The target is a PIN domain-containing protein from Cyanophyceae.

Target sequence: MIGILVDADLILDALMNRNRFMGNVDILFDRIHPLIKMYITDIGWQKIYTYASKFQNVKTAQAIIDWLKEKIQVCQVHQSTLQEARLLPIQDFESAVELACASSHNLDAIVTHKDYDFAAAADNFWIWSVTDLKIRINLENQLQKSQIQNSEENFTCQDF

Starting minibinder sequence: NNDRELEALIKILRIIMDFLDYVGRNPDYGEEVVDFMKREGIGQVDELSRDELRRALAILEDLLRELDPRSPRYEVARALAERVRERLG

Backbone model:
Amino acid sequence: MIGILVDADLILDALMNRNRFMGNVDILFDRIHPLIKMYITDIGWQKIYTYASKFQNVKTAQAIIDWLKEKIQVCQVHQSTLQEARLLPIQDFESAVELACASSHNLDAIVTHKDYDFAAAADNFWIWSVTDLKIRINLENQLQKSQIQNSEENFTCQDF
Amino acid sequence: NNDRELEALIKILRIIMDFLDYVGRNPDYGEEVVDFMKREGIGQVDELSRDELRRALAILEDLLRELDPRSPRYEVARALAERVRERLG
């Protein structure tokens, strides 16, 4: 069981690029849910909501966000989290808050496109790209598939 | 072997169908959401090769036989199948 914090900017980037929205979120819907739990901070969700409402019609933005919240859990930011973030050697405060929140919830990694924002803390916390996460999901799928010994059946009636 | 774009399309179709199941369970969102998903799916179809289009059509026609014709899933699958047929000429 791996707990990851998803950088809210990953979701924002997907919402800005319609052709990439489905490709960028495919990792969120892999069938490795027993192995990986995904979180976004409550502040990150507020940022996603505010931004989506400006670029999509309100109903579409709300539908996408409500649907994503069925799949991704909330990692709450408390005042103690904000105080911890101020002590971190991370220049970007939003990134510092994400790290402090992930650490206080004992999560294993942060997934982000902006690994340079977290570089000062990389010795103390796993910072993964989306590619890193995909590799781990694929490895876990291969182990589960090998144990089941039915790779061809997995692609038939249940893919939809 | 399986084509990369067809495998990507199948993954995207799963995501689209999961979202449209959610939309069907929550009908207050309306047809703007369904129209958005048609456009997103058509964008993916337009990237397929001719061989991938033939395979995608078979998948879409199977879905259309099983789906409720009044559902958002059916409406989007029908639009995708129509676009695939247009591309195949």
């Amino acid at each position: 069981m791996i707990g990851i914090l998803v950088d809210a900017d990953l979701i924002l980037d997907a919402l800005m690029n319609r052709n990439r929205f489905m490709g960028n979120v495919d990792i969120l819907f892999d069938r490795i849910h027993p192995l990986i739990k995904m979180y976004i901070t409550d502040i990150g969700w507020q940022k996603i909501y505010t931004y989506a409402s400006k670029f999509q019609n309100v109903k579409t933005a709300q539908a996408i966000i409500d649907w994503l919240k069925e799949k991704i859990q909330v990692c709450q930011v408390h005042q103690s989290t904000l105080q911890e973030a101020r002590l971190l050697p991370i220049q970007d405060f939003e990134s510092a808050v994400e790290l402090a929140c992930a650490s206080s919830h004992n999560l294993d990694a942060i997934v982000t496109h902006k690994d340079y924002d977290f570089a000062a803390a990389a010795d103390n916390f796993w910072i993964w790209s989306v590619t890193d996460l995909k590799i781990r999901i694929n490895l876990e799928n291969q182990l589960q598939k090998s144990q089941i010994q039915n790779s061809e059946e997995n692609f038939t009636c249940q893919d939809f | 072997n399986n084509d990369r774009e067809l495998e990507a399309l199948i993954k995207i179709l799963r995501i689209i169908m999961d979202f449209l199941d959610y939309v069907g369970r929550n009908p207050d969102y309306g047809e703007e959401v369904v129209d958005f998903m048609k456009r997103e799916g058509i964008g993916q179809v337009d990237e397929l090769s001719r061989d991938e289009l033939r395979r995608a059509l078979a998948i879409l026609e199977d879905l259309l036989r099983e789906l409720d014709p009044r559902s958002p899933r059916y409406e989007v699958a029908r639009a995708l199948a129509e676009r695939v047929r247009e591309r195949l000429g």

All structures and binding effects described here are predicted by computation rather than measured at the bench.

## Variant 1: D18S/F19L/R73M

D18S/F19L/R73M scores far below the starting design, which remains the incumbent. In that design, binder Asp18 hydrogen-bonds to target Trp67 and pairs with Lys71, while binder Phe19 rests against target Ala63, Ile64 and Trp67. Binder Arg73 has no stable partner. The variant cannot be placed reliably, so disruption of these first-helix contacts is plausible, but no single swap can be blamed.

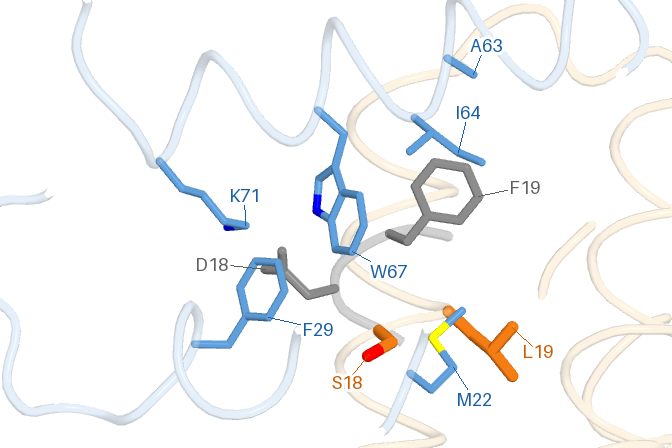
D18S/F19L overlaid on the earlier pose near target Ile64, Trp67 and Lys71, with old side chains gray, new ones orange and target residues blue. In every panel, a dashed line is a polar contact in that particular model; a bond that most other predictions lack is treated as absent in the text.

## Variant 2: F36Q

F36Q ranks about level with the incumbent and is not kept. On the binder's second helix, Phe36 lies against target Thr60 and Ile64. Glutamine retains Thr60 and trades Ile64 for a hydrogen bond to target Gln56, suggesting that a polar contact can compensate for the ring.

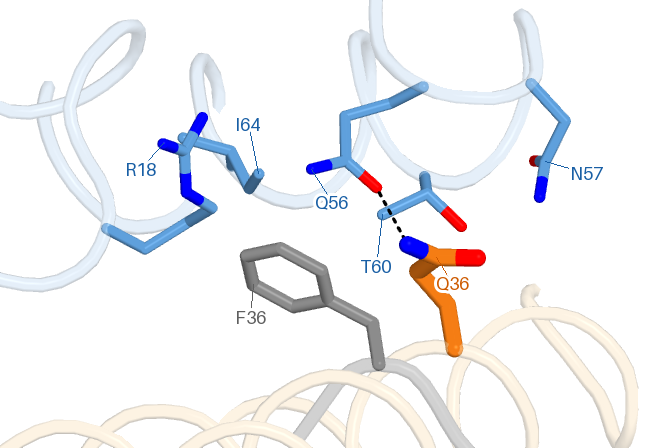
F36Q beside target Gln56, Thr60 and Ile64.

## Variant 3: R25P/F36Y/Q44D

R25P/F36Y/Q44D is a much poorer predicted binder and is discarded. It removes the salt bridge from binder Arg25 to target Glu70, enlarges binder Phe36 and places a charge at the previously unengaged position 44. Proline may distort the first helix, but without a dependable model of the complex the cause stays open.

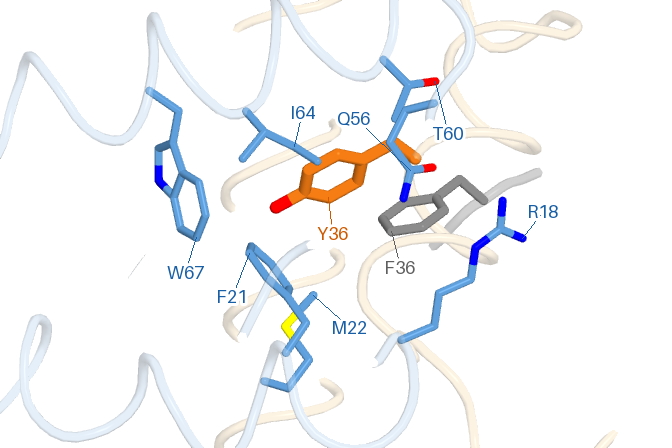
F36Y overlaid on the earlier pose near target Gln56, Thr60 and Ile64.

## Variant 4: I12Y/G30D/F36Q

I12Y/G30D/F36Q is computed to be favorable and becomes the incumbent. Previously idle binder positions join the interface: Tyr12 on the first helix meets target Asn17, and loop residue Asp30 forms a salt bridge with target Lys59. Binder Gln36 keeps contact with target Thr60.

The binder also shifts, bringing its Glu5 and Ala8 to target Arg20 and its Ile15 to target Ala14, while its Tyr29 leaves target Ala63 and Asp66. The added reach and charge pairing probably help, although the swaps share the credit.

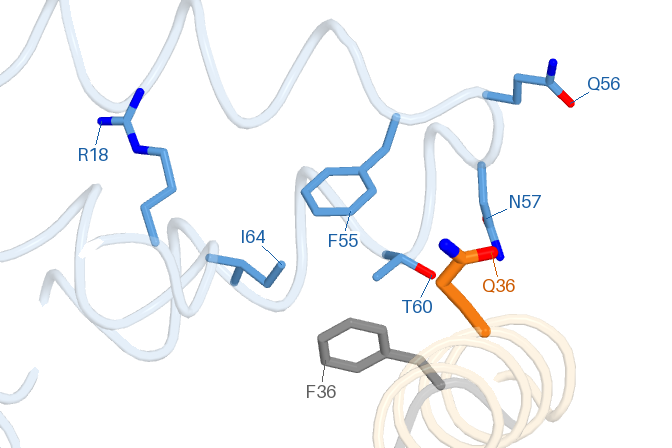
F36Q among target Phe55, Gln56, Thr60 and Ile64.

## Variant 5: V33K/Q44A/R73N

V33K/Q44A/R73N ranks far worse, so the incumbent stands. Binder Val33, on the second helix, normally nestles against target Lys59, Thr60 and Ala63, where a lysine could bring both crowding and repulsion. Alanine also cannot reproduce the hydrogen bond from binder Gln44 to target Asn17. Both explanations are tentative because the variant's placement is uncertain.

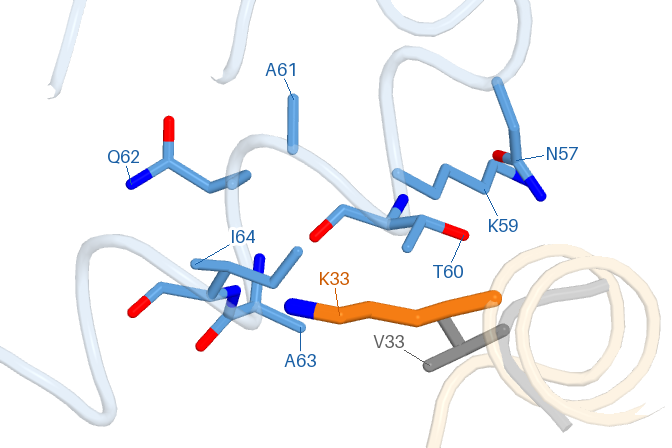
V33K overlaid on the earlier pose near target Lys59, Thr60 and Ala63.

## Variant 6: A8H/K11I/R25K

A8H/K11I/R25K is computed to be roughly neutral and is not carried forward. Along the binder's first helix, His8 adds a hydrogen bond to the backbone of target Arg20, and Ile11 touches target Asp26 as lysine does. Binder Lys25 loses the bridge to target Glu70 and sits near the like-charged target Arg31. Gains and losses may cancel.

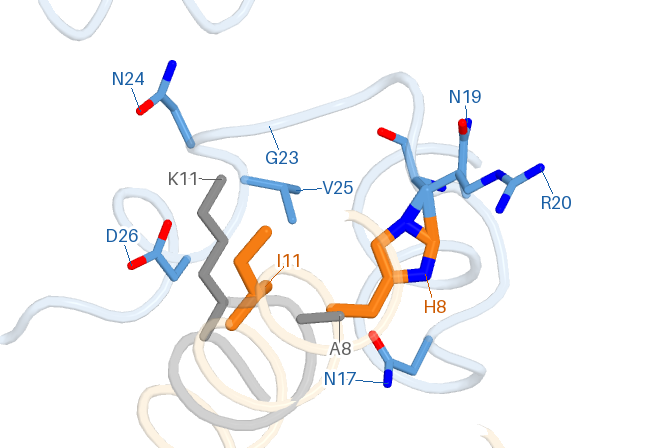
A8H/K11I near target Arg20, Asn24 and Asp26.

## Variant 7: E40F

E40F is a better predicted binder and takes over as incumbent. Glu40, on the binder's second helix, has no lasting contact, whereas phenylalanine reaches target Met16, Asn17 and Phe55. Binder Gln36 also settles against target Gln56. The gain belongs to this swap and plausibly comes from covering a partly hydrophobic patch that glutamate leaves unused.

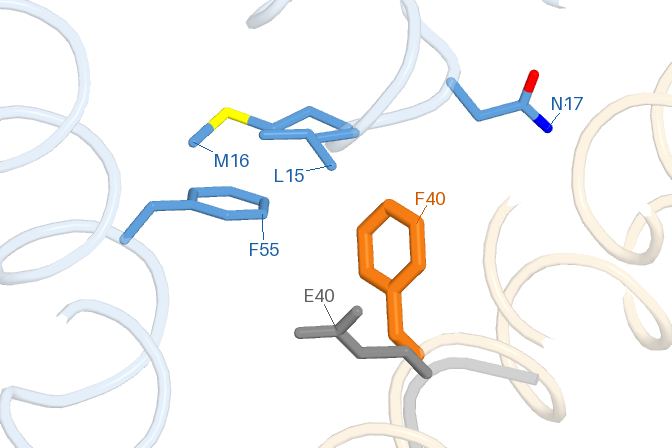
E40F with target Leu15, Met16, Asn17 and Phe55.

## Variant 8: E5S/K11E/F40Q

E5S/K11E/F40Q is expected to hurt binding and is set aside. Binder Ser5 loses the salt bridge to target Arg20. Binder Lys11 hydrogen-bonds to target Asn24 and lies against Asp26, but glutamate only grazes them, perhaps repelled by the aspartate. Binder Gln40 exchanges aromatic packing for a hydrogen bond to target Gln56. This comparison alone cannot apportion the loss.

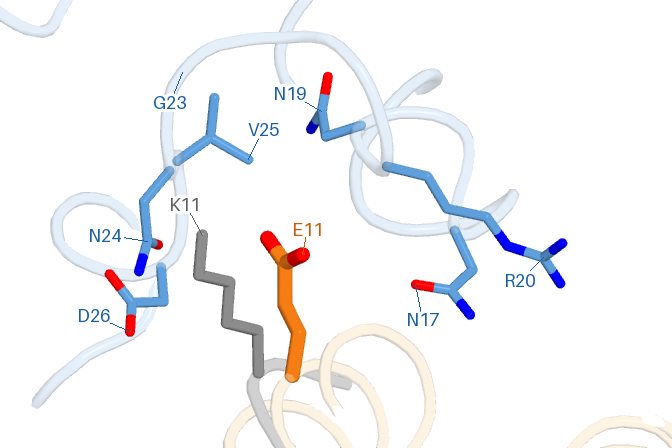
K11E near target Asn19, Asn24, Val25 and Asp26.

## Variant 9: V33I

V33I leaves the ranking essentially unchanged, and valine is retained. Binder Ile33 still touches target Lys59 and Thr60, though not Ala63, and binder Gln36 gains a hydrogen bond to target Gln56. The site appears to accept a slightly larger aliphatic group without rewarding it.

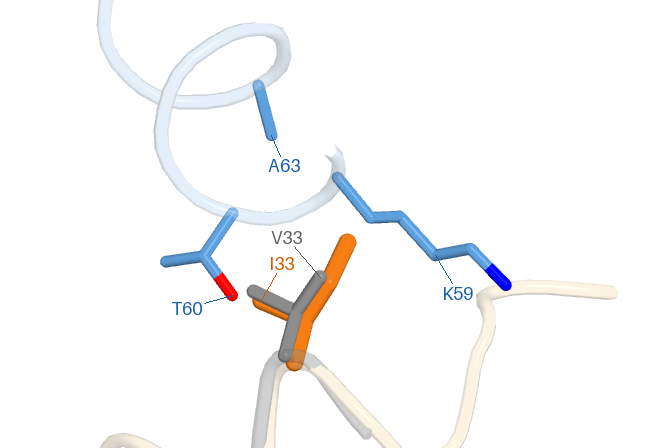
V33I beside target Lys59, Thr60 and Ala63.

## Variant 10: E32Y

E32Y is computed to be strongly unfavorable and is dropped. Glu32, on the binder's second helix, forms a salt bridge with target Lys59. Tyrosine instead hydrogen-bonds to target Asn57, while binder Val33 and Gln36 lose their packing against target Lys59 and Gln56, respectively. The new bond seems a poor substitute for the charge pair and its neighboring contacts.

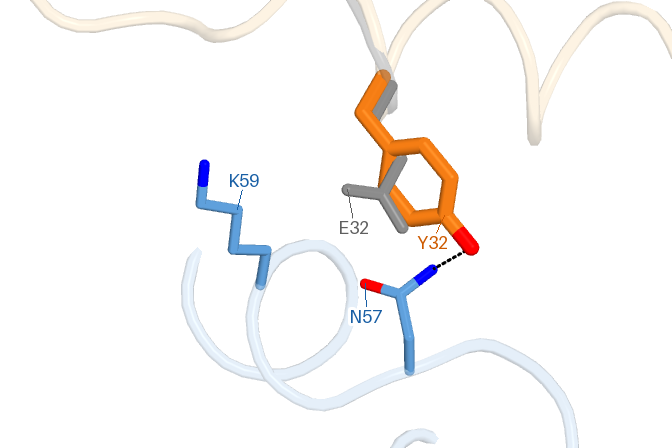
E32Y with target Asn57 and Lys59.

## Variant 11: L9F/K11R/F40Q

L9F/K11R/F40Q scores above the incumbent and replaces it. Binder Arg11 stays against target Asp26 and hydrogen-bonds to the backbone of target Arg20 in place of Asn24. Binder Gln40 gives up the ring's packing for hydrogen bonds to target Gln56 and the Leu15 backbone. Binder position 9 has no persistent contact before or after.

Because F40Q also occurs in variant 8, that earlier loss more likely reflects E5S or K11E. Neither variant isolates the effect of glutamine itself.

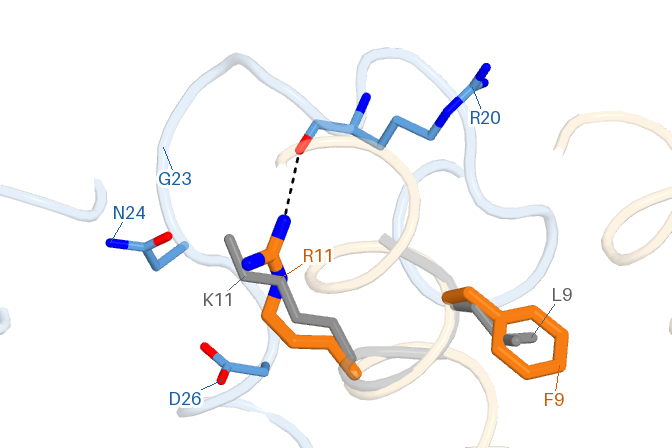
L9F/K11R shown with target Arg20, Asn24 and Asp26.

## Variant 12: E5D/I15V/D18L

With E5D/I15V/D18L, predicted binding is about the same, and the incumbent stays. Binder Asp5 preserves the bridge to target Arg20, and binder Val15 keeps isoleucine's contacts with target Ala14, Asp26 and Phe29. Binder Leu18 abandons target Trp67 and Lys71 for Phe29. Aspartate thus seems replaceable here, which casts some suspicion on F19L in variant 1.

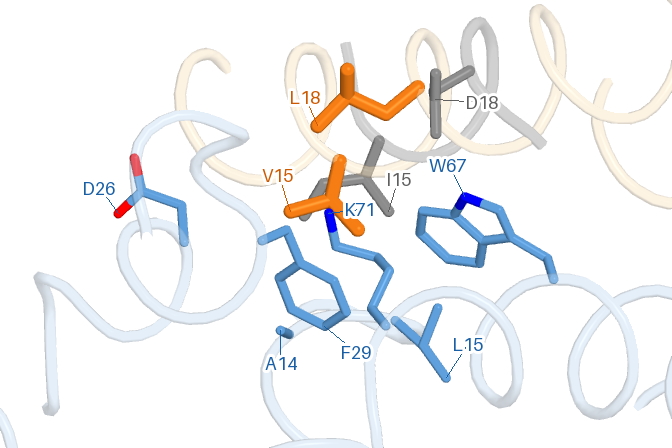
I15V/D18L among target Ala14, Phe29, Trp67 and Lys71.

## Variant 13: F19I/V33W/Q36H

F19I/V33W/Q36H ranks much worse and is not adopted. No trustworthy bound arrangement emerges. The binder may miss the Phe19 ring against target Ala63, Ile64 and Trp67, or its Trp33 may be too bulky beside target Lys59 and Thr60. An effect of binder His36 near target Gln56 cannot be excluded.

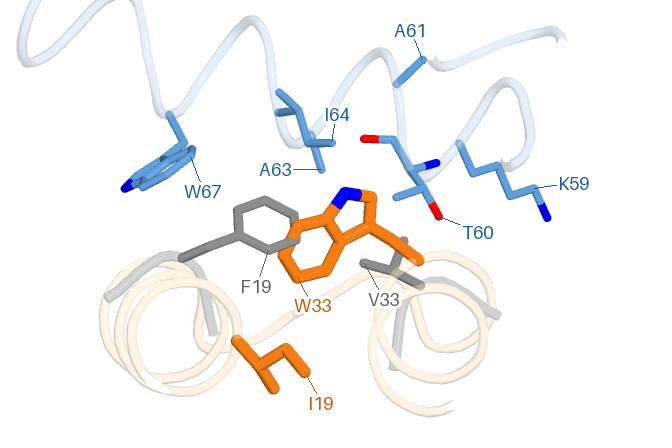
F19I/V33W overlaid on the earlier pose near target Lys59, Thr60, Ile64 and Trp67.

## Variant 14: E32W

E32W is expected to hurt binding severely and is rejected. Binder Glu32 touches target Asn57 and pairs with Lys59, whereas tryptophan only brushes target Asn57 and Thr60. Both aromatic swaps at this position remove the salt bridge, making the lost charge their likeliest common defect.

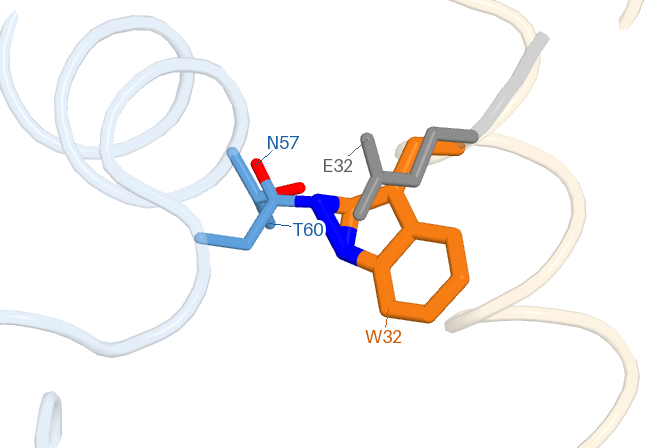
E32W near target Asn57 and Thr60, with the old binder overlaid on the new pose.

## Variant 15: V33I

V33I, now made in the newer incumbent, scores on a par with it and is not retained. Either binder side chain contacts target Lys59 and Thr60, so the extra carbon apparently adds little.

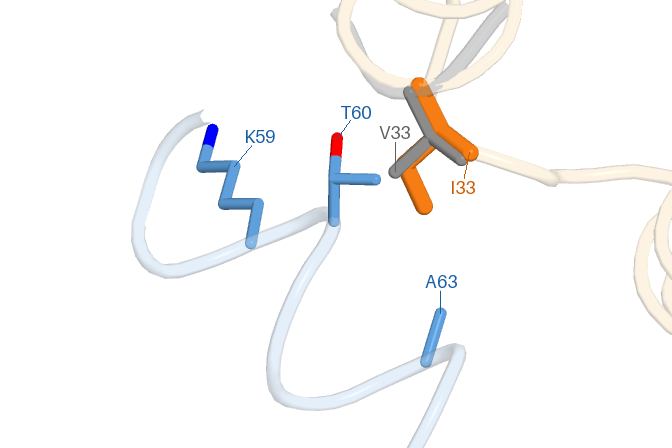
V33I with target Lys59, Thr60 and Ala63.

## The final design and the target's preferences

The best design overall is variant 11, which carries L9F/K11R/I12Y/G30D/F36Q/E40Q relative to the start. It ranks far better than the starting design, and its interface is modelled with confidence.

Final sequence: NNDRELEAFIRYLRIIMDFLDYVGRNPDYDEEVVDQMKRQGIGQVDELSRDELRRALAILEDLLRELDPRSPRYEVARALAERVRERLG

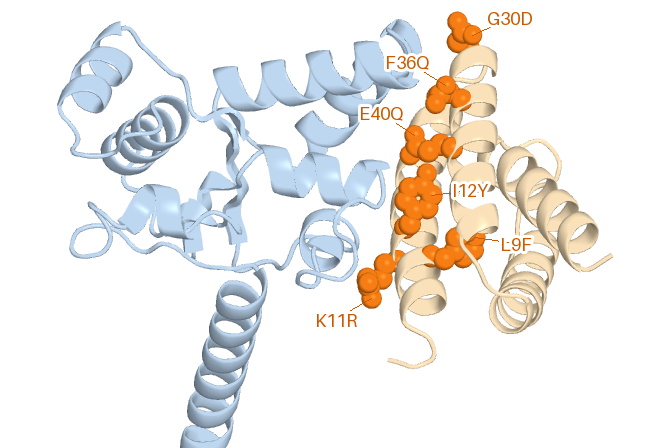
The final complex, with the target pale blue, the binder pale orange and side chains that differ from the start as orange spheres.

On the binder's first helix, the predictions favor a largely hydrophobic face: isoleucine or valine at position 15 against target Ala14 and Phe29, and Phe19 and Tyr22 around target Trp67. Binder Tyr12 extends this face to target Asn17. Complementary charges lie alongside, with an acid at binder position 5 for target Arg20 and arginine at position 11 near target Asp26. The bridges from binder Asp18 and Arg25 appear more negotiable, since each is lost in a combination that ranks level.

On the binder's loop and second helix, the predictions favor acids around target Lys59, namely Asp30 and, on the clearest evidence, Glu32. Binder position 33 suits a modest aliphatic side chain, and position 36 accepts phenylalanine or glutamine against target Thr60. The higher-ranking designs engage the target through position 40, either by phenylalanine packing or by glutamine hydrogen bonds.

The firmest thing to avoid in the binder is an aromatic residue at position 32. Lysine or tryptophan at 33, loss of the ring at 19, proline at 25, and serine at 5 with glutamate at 11 also accompany poorer predicted binding, although each is tested only alongside other swaps.